The target was a glyoxalase/fosfomycin resistance/dioxygenase domain-containing protein from the fungal group leotiomyceta, and the sequence used may be a single domain of it. The site combined a patch of beta strands with a short helix and the loops around them. The starting binder was a helical miniprotein of 90 residues. All structures and binding outcomes described here came from computer prediction, and none were measured.

Target sequence: MTRMIFVNLCVSDIVAATAFYTAIGAKKNETYSNDTTSCMVFSEAIHVMIMLPDVFKGFKPKEKTIADPKKVSEVLLCLSVDKREDVDSILATAAEHGGRANPTSLPETPNMYGRSFEDLDGHVWELMWMDESVAKEE

Starting binder sequence: QELRRIKLKRPEDRFFAFQFISALIRAVEDYMDGEASKEQIDLFIDMIENMAKHQDAIREDYEEMERAYEEGNFKRLLRLLKDLLRKVSQ

Co-folded model of the target and the binder:
Amino acid sequence: MTRMIFVNLCVSDIVAATAFYTAIGAKKNETYSNDTTSCMVFSEAIHVMIMLPDVFKGFKPKEKTIADPKKVSEVLLCLSVDKREDVDSILATAAEHGGRANPTSLPETPNMYGRSFEDLDGHVWELMWMDESVAKEE
Amino acid sequence: QELRRIKLKRPEDRFFAFQFISALIRAVEDYMDGEASKEQIDLFIDMIENMAKHQDAIREDYEEMERAYEEGNFKRLLRLLKDLLRKVSQ
């Protein structure tokens, strides 16, 4: 069975965040979504759970506080992209939906192209395309 | 009564069910220890309710646990939740 990742992110506005992740290509899984939590699916292996703080508190260790991603960067999330031009189109869509474009600098070579954005709550995502012909030669 | 197995349709369904049921168990335990409010239990019950609406296989279990919660029978609620967790985990 292929491994899966389930990323849990705390968001302040579930409606706005759901719209943001839908716009950048995730599909909402209605079975595991309600008015406080949305299950946003990028692929069969990549699931992003966005949830209000009161829900997130039920999952985190009791003694820890919820990080403010606008002030603290604990994790960077990188999503591969199949087509080079999709990096720019997804970034533009993120910015149009209220995200912050290019909070970090990412390298560009003929065979790799990446950009980054912050979602509405400051979570940092990287978008990376890599030429598969280079990977195959290894 | 014989503990029936619950078969969910997709591999990810078992991970989500496990996660949501476990969170509710923790919320109930924390409430019984005086470290959480009933509002926190309500949040996770709502998540399980929505799962039950989309997964017929767990609807009967949800209804039984909801009744236990409405009656204030938290010991029974915990038992039902732990049973449900076992049923979905195989």
């Amino acid at each position: 069975m292929t491994r899966m990742i389930f990323v849990n992110l705390c968001v302040s506005d579930i409606v706005a965040a759901t719209a943001f992740y839908t716009a950048i290509g995730a599909k909402k899984n209605e079975t595991y979504s309600n008015d406080t939590t949305s299950c946003m699916v990028f692929s069969e292996a990549i699931h992003v759970m966005i949830m209000l703080p009161d829900v997130f508190k039920g999952f985190k260790p009791k003694e820890k506080t919820i990080a403010d991603p606008k002030k603290v960067s604990e994790v960077l999330l990188c999503l591969s992209v199949d087509k080079r031009e999709d990096v720019d189109s997804i970034l533009a869509t993120a910015a149009e939906h209220g995200g912050r474009a290019n909070p970090t600098s990412l390298p560009e070579t003929p065979n790799m192209y990446g950009r980054s954005f912050e979602d509405l709550d400051g979570h940092v995502w990287e978008l990376m395309w890599m030429d598969e012909s280079v990977a195959k030669e290894e | 009564q014989e503990l029936r197995r619950i078969k969910l349709k997709r591999p990810e369904d078992r991970f989500f069910a496990f996660q949501f049921i476990s969170a509710l168990i923790r919320a109930v335990e924390d409430y019984m220890d005086g470290e959480a409010s009933k509002e926190q239990i309500d949040l996770f019950i709502d998540m399980i309710e929505n799962m039950a609406k989309h997964q017929d296989a767990i609807r009967e279990d949800y209804e039984e646990m909801e009744r236990a919660y409405e009656e204030g029978n938290f010991k029974r609620l915990l038992r039902l939740l732990k049973d449900l967790l076992r049923k979905v985990s195989q």

On the target, the strands supplied Phe6, Thr37, His47 and Met49, the helix supplied Val55 and Phe59, and the loops added Tyr32 and Lys62. The binder met this surface with its first two helices. Each mutant was made from the current lead, initially the starting design, and compared with it.

The first mutant, p.Arg67Lys, left predicted binding essentially unchanged. Position 67 sat in the binder's third helix, where neither side chain made lasting contact with the target, and the swap preserved the positive charge. The starting design remained the current lead.

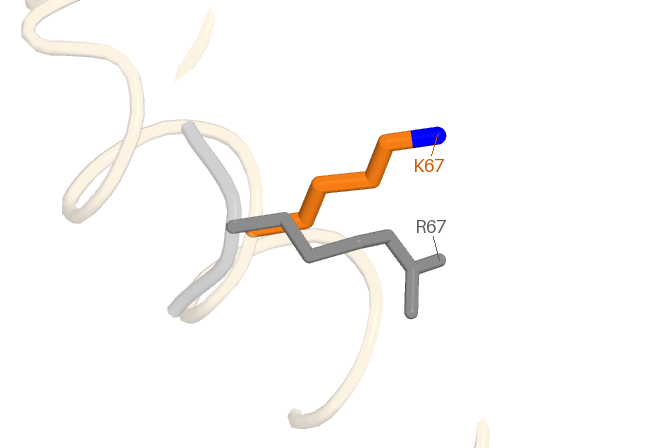
The p.Arg67Lys mutation, with no target residue near enough to draw; close-ups show the old side chain in gray, the new one in orange and target residues in blue. Each close-up shows one of several predicted models, with close polar atoms joined by dashes; a bond that most other predictions lack is treated as absent in the text.

With p.Leu43Lys, in the second helix, predicted binding was weaker. Leucine had rested against the target's Asp54, and lysine touched both Asp54 and Val55, but formed no salt bridge with the aspartate. Elsewhere, binder Phe20 reached target Phe59, and binder Met47 shifted from Val55 to Tyr32 and Ser33. A charge placed beside a hydrophobic valine may have cost more than the added contacts returned. The leucine stayed.

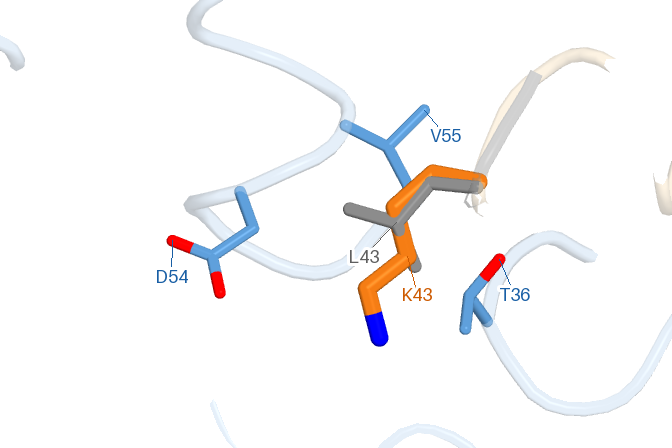
The p.Leu43Lys mutation with target Thr36, Asp54 and Val55.

The p.Gln19Met mutant was predicted to bind more tightly. In the first helix, glutamine had only grazed the target's Asn8 and Phe59, whereas methionine settled against Phe59. A flexible, nonpolar side chain probably suited that aromatic ring better than a polar amide did. Binder Phe20 and Met47 shifted just as they had in the previous mutant, so those shifts alone could not explain the gain. This became the current lead.

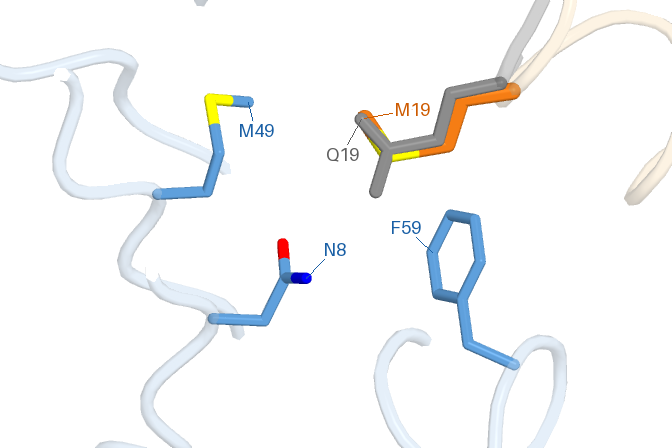
The p.Gln19Met mutation with target Asn8, Met49 and Phe59.

Next came p.Glu12Trp, which weakened predicted binding. Near the start of the first helix, glutamate had lain against the target's Phe6 and His47. Tryptophan gave up both and touched Met4 instead, suggesting that the bulky ring could not fit where the slimmer side chain had. The mutation was dropped.

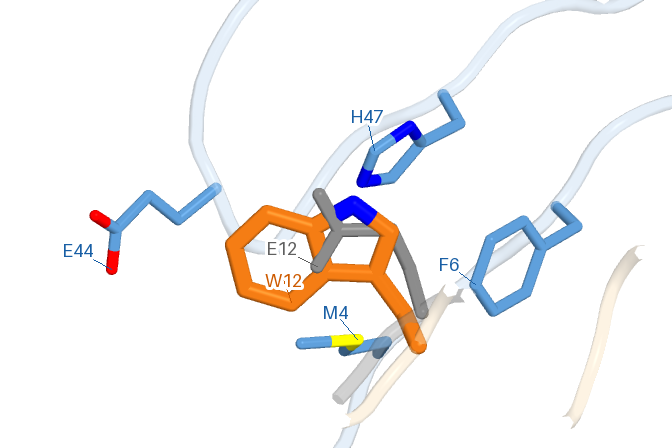
The p.Glu12Trp mutation with target Met4, Phe6, Glu44 and His47.

For p.Phe20Trp, predicted binding was stronger. The first-helix phenylalanine had contacted target Tyr32, Met49 and Phe59. Tryptophan kept Met49 and Phe59, let go of Tyr32, and reached Thr37 and Val55. The larger ring seemed to fill the largely hydrophobic space between the target's strands and helix more completely. It joined Met19 in the current lead.

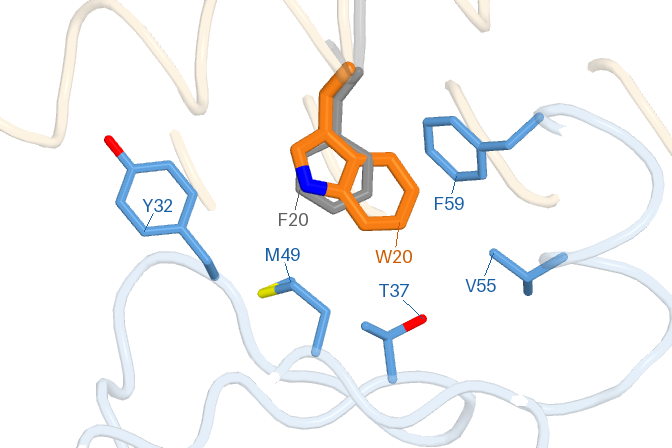
The p.Phe20Trp mutation with target Tyr32, Thr37, Met49, Val55 and Phe59.

Changing the second helix with p.Asp46Ala made no appreciable difference to predicted binding. Aspartate and alanine each merely brushed the target's Asn34, so the negative charge apparently contributed little at this edge of the interface. The change was not kept.

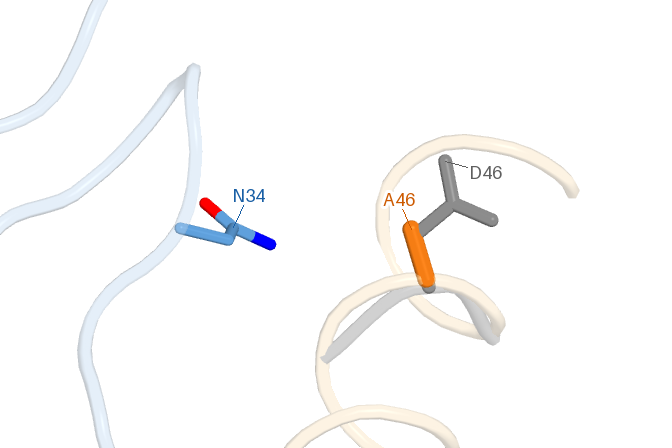
The p.Asp46Ala mutation with target Asn34.

The p.Phe44His mutant was predicted to bind about as well as the current lead. From the second helix, phenylalanine had covered target Val55, Gly58 and Phe59, while the smaller, more polar histidine held on to Phe59 alone. A ring against Phe59 may have been enough here, although the contacts did not reveal why the losses mattered so little. Phe44 was retained.

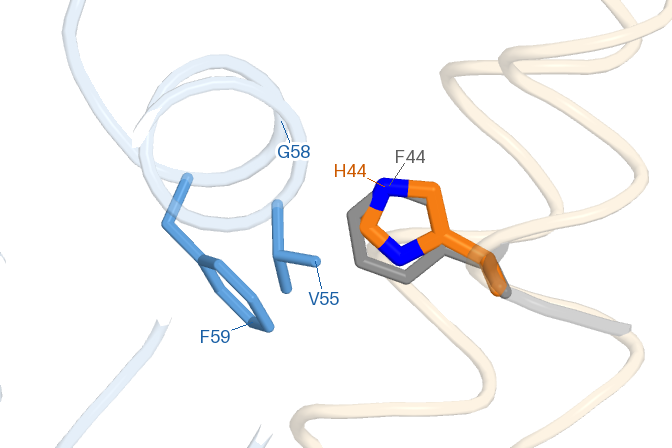
The p.Phe44His mutation with target Val55, Gly58 and Phe59.

Predicted binding was weaker after p.Met47Leu, also in the second helix. Methionine had stretched across the target's Tyr32, Ser33 and Thr37, but leucine touched only Thr37. Binder Trp20 gained Tyr32 while losing Thr37 and Met49, and binder Phe16 lost His47. Although both side chains are hydrophobic, the shorter, branched leucine probably lacked the reach and disturbed its neighbors' fit. Methionine stayed in place.

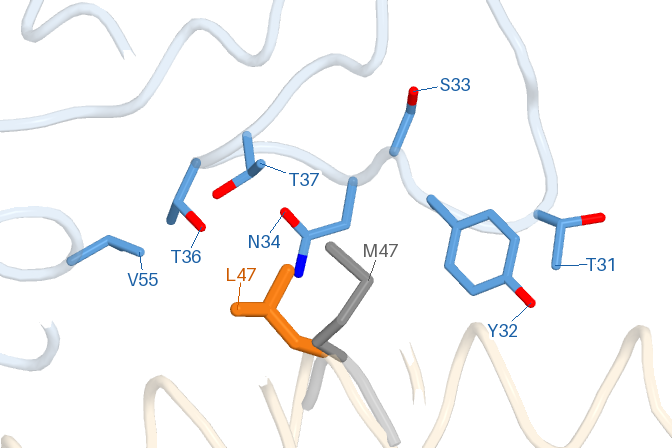
The p.Met47Leu mutation with nearby target residues including Tyr32, Ser33 and Thr37.

Back in the first helix, p.Phe16Leu gave stronger predicted binding. Leucine preserved the contacts with target Phe6, Tyr32 and Met49 and shed those with Cys39 and His47. At the same time, the backbone of binder Asp13 gained a hydrogen bond to Tyr32. One reading is that phenylalanine had been a little too large, and that leucine let the helix sit more comfortably while keeping the patch hydrophobic. The current lead now carried Leu16, Met19 and Trp20.

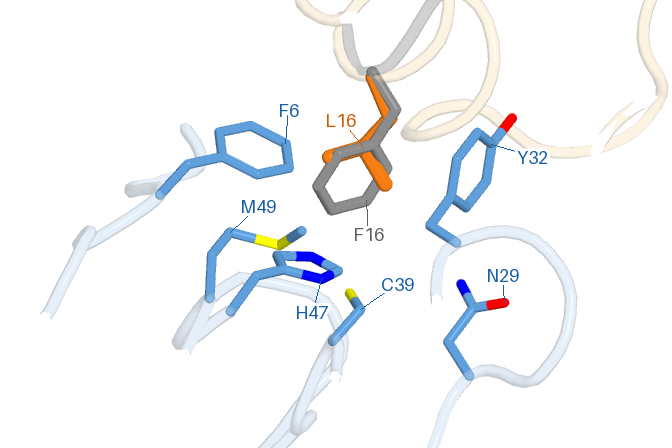
The p.Phe16Leu mutation with target residues including Phe6, Tyr32, Cys39, His47 and Met49.

The p.Ile21Val mutation had no notable effect on predicted binding. Despite following Trp20 in the first helix, position 21 did not engage the target with either side chain. Consecutive helix residues point in quite different directions, so a neighbor of an interface residue can be uninvolved. Isoleucine was kept.

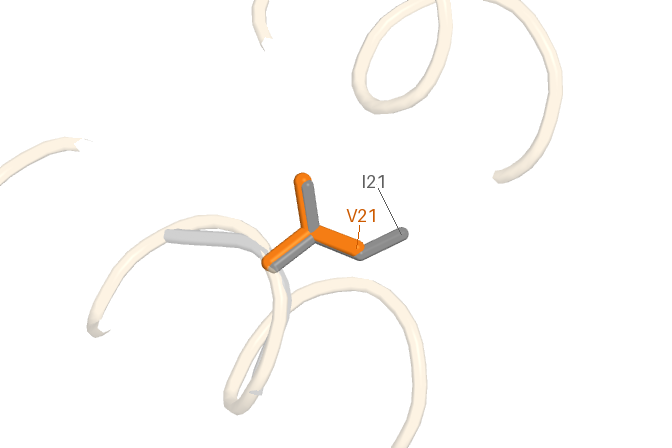
The p.Ile21Val mutation, with no target residue close enough to show.

Predicted binding also held steady with p.Ile41Val. This second-helix position had no persistent target contact before or after losing a methyl group, and the current lead was unchanged.

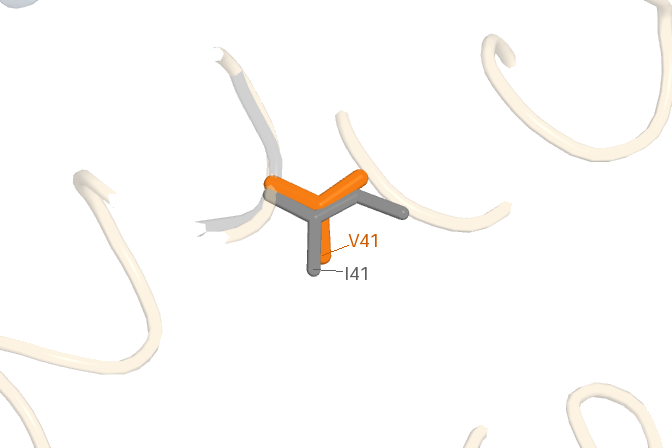
The p.Ile41Val mutation, with no target residue within drawing range.

The p.Ala23Lys mutant was predicted to bind more weakly. Both residues touched the target's Phe59 from the first helix, so the contacts alone did not account for the decline. Plausibly, a long, charged side chain was hard to accommodate where a methyl group had nestled against the ring. The alanine remained.

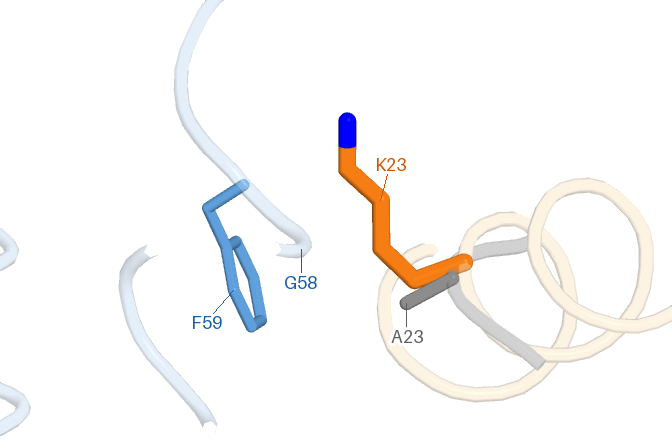
The p.Ala23Lys mutation with target Gly58 and Phe59.

In the third helix, p.Ile58Leu left predicted binding much as it was. The two side chains have the same size and differ in branching, and neither made sustained contact with the target. The mutation was not adopted.

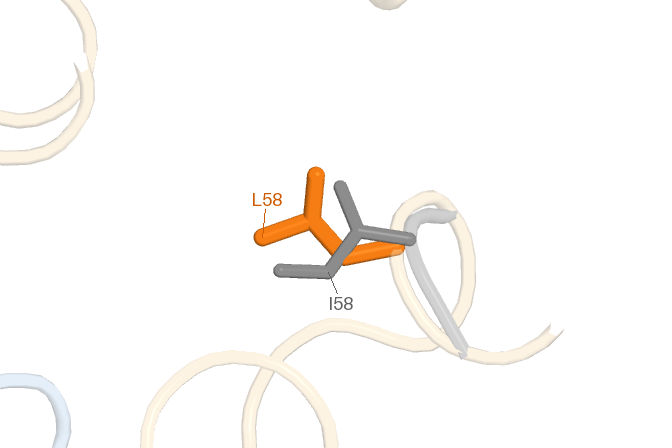
The p.Ile58Leu mutation, with no target residue nearby to draw.

A charge reversal in the fourth helix, p.Arg79Glu, produced no real change in predicted binding. Arginine and glutamate both stayed clear of the target, which probably explained why so large a chemical change went unnoticed. The current lead kept its arginine.

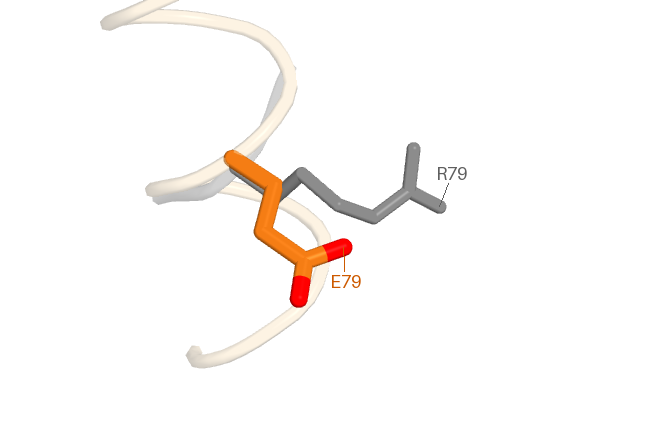
The p.Arg79Glu mutation, with no target residue near enough to appear.

With p.Glu12Ala, the binder was predicted to bind more weakly. Alanine still touched target Phe6 but no longer reached His47. Next door, binder Asp13 lost its side-chain hydrogen bond to Tyr32, although binder Trp20 gained contact with that tyrosine. Both the large and the small replacement at position 12 had now forfeited His47, suggesting that glutamate's shape, and perhaps its charge, suited the spot beside the histidine. Glu12 was kept.

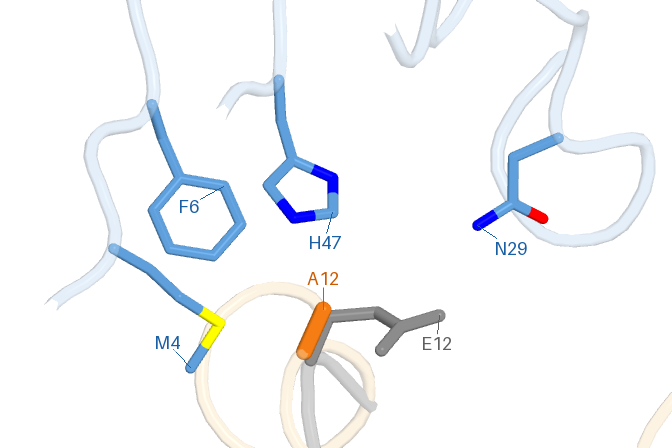
The p.Glu12Ala mutation with target Met4, Phe6, Asn29 and His47.

Predicted binding was far weaker for p.Asp13Val. From the first helix, aspartate had leaned against the target's Tyr32 and hydrogen-bonded to it through both backbone and side chain. Valine preserved the nonpolar contact and the backbone bond, but its side chain could not form a hydrogen bond. Binder Met19 also lost Phe59, and new Tyr32 contacts from Trp20 and the backbone of Ala17 did not compensate. The missing side-chain bond was a likely cause, possibly compounded by valine's poor fit to helical geometry. The mutation was discarded.

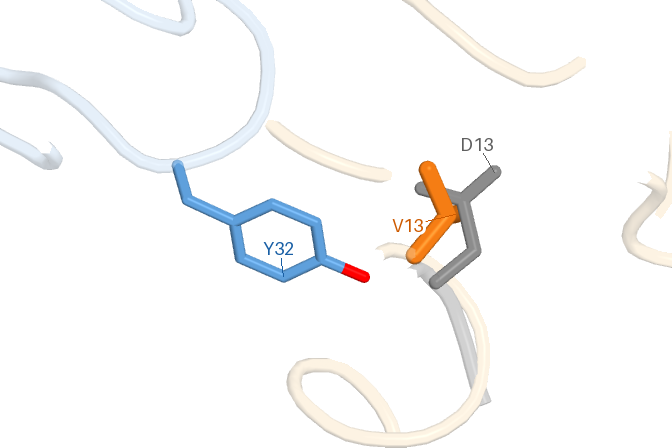
The p.Asp13Val mutation with target Tyr32.

The p.Arg26Asp mutation left predicted binding roughly level. Farther along the first helix, arginine had hydrogen-bonded to the backbone of target Phe59 and Lys60 and rested against Lys62. Aspartate maintained none of these contacts. Such bonds at the rim may have been worth little because water could replace them, but the contacts themselves offered no explanation. Arg26 stayed.

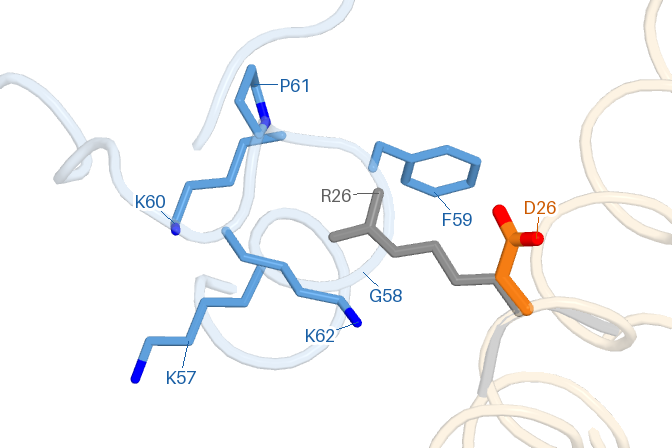
The p.Arg26Asp mutation with the target stretch from Lys57 to Lys62.

Shortening a second-helix side chain with p.Gln40Asn gave about the same predicted binding. Glutamine had skimmed the target's Asp54 and Gly58, and asparagine skimmed only Asp54. Elsewhere, binder Pro11 met Met4, binder Arg26 bonded to the backbone of Lys57, and binder Leu43 lost Val55. These adjustments brought no clear net benefit, and glutamine was retained.

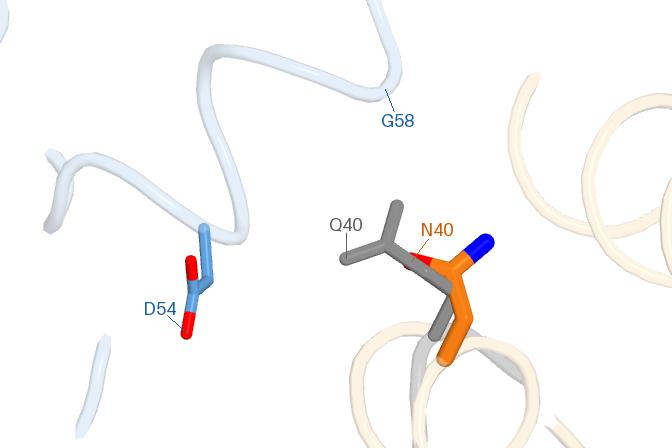
The p.Gln40Asn mutation with target Asp54 and Gly58.

For p.Gln55Asp, predicted binding was essentially unaltered. The glutamine, in the loop after the binder's second helix, had touched target Thr31, and the shorter aspartate lost that contact. It appeared to be a dispensable, peripheral interaction, and the current lead stood.

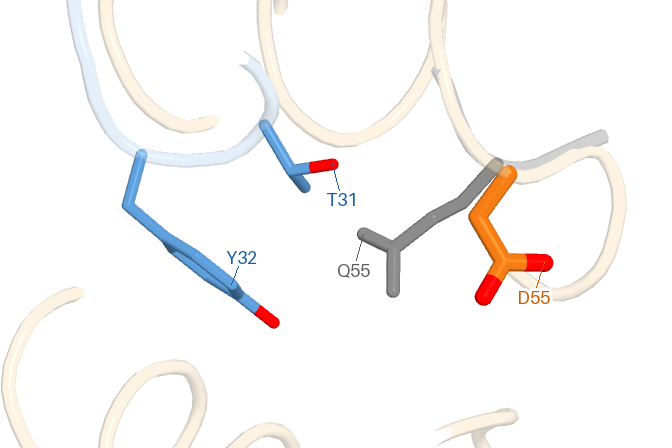
The p.Gln55Asp mutation with target Thr31 and Tyr32.

The best design overall therefore carried p.Phe16Leu, p.Gln19Met and p.Phe20Trp, all on the target-facing side of the first helix. Its predicted binding was far stronger than that of the starting design, and its interface was modelled with confidence.

Final binder sequence: QELRRIKLKRPEDRFLAFMWISALIRAVEDYMDGEASKEQIDLFIDMIENMAKHQDAIREDYEEMERAYEEGNFKRLLRLLKDLLRKVSQ

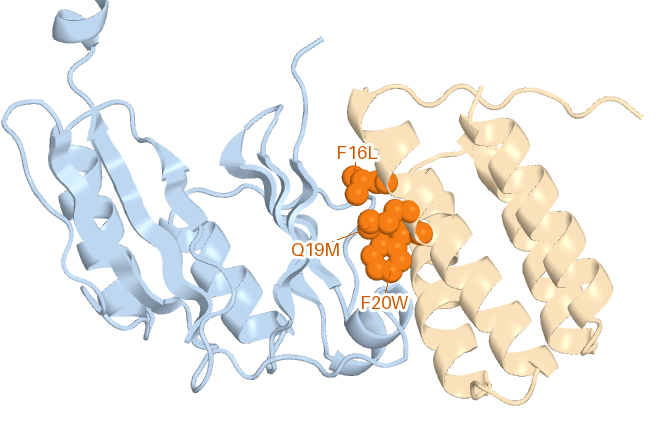
The whole final complex, with the target in pale blue, the binder in pale orange and the side chains that differ from the start as orange spheres.

Taken together, the predictions favored well-fitted hydrophobic side chains over the target's Phe6, Tyr32, Met49, Val55 and Phe59. On the binder, that meant a moderately sized leucine at 16, a flexible methionine at 19 and a large tryptophan at 20 to bridge the strands and helix. A small alanine suited position 23 beside Phe59, leucine suited 43, and a long, unbranched methionine at 47 reached the Tyr32 loop. They also favored two acidic residues: Asp13, hydrogen-bonded to target Tyr32, and Glu12, lying against target Phe6 and His47.

Other positions looked more forgiving. Binder position 44 accepted a smaller ring, and the changes tried at 26, 40, 46 and 55, or away from the interface, hardly moved predicted binding. The salt bridges from binder Asp30 and Glu35 to target Lys62 persisted but were never tested, as was true of binder Asn50's hydrogen bonds to the backbone of the Tyr32 loop. What the predictions argued against was lysine at 23 or 43, a shorter branched side chain at 47, a much larger or smaller residue at 12 and, most of all, trading the hydrogen-bonding aspartate at 13 for a nonpolar valine.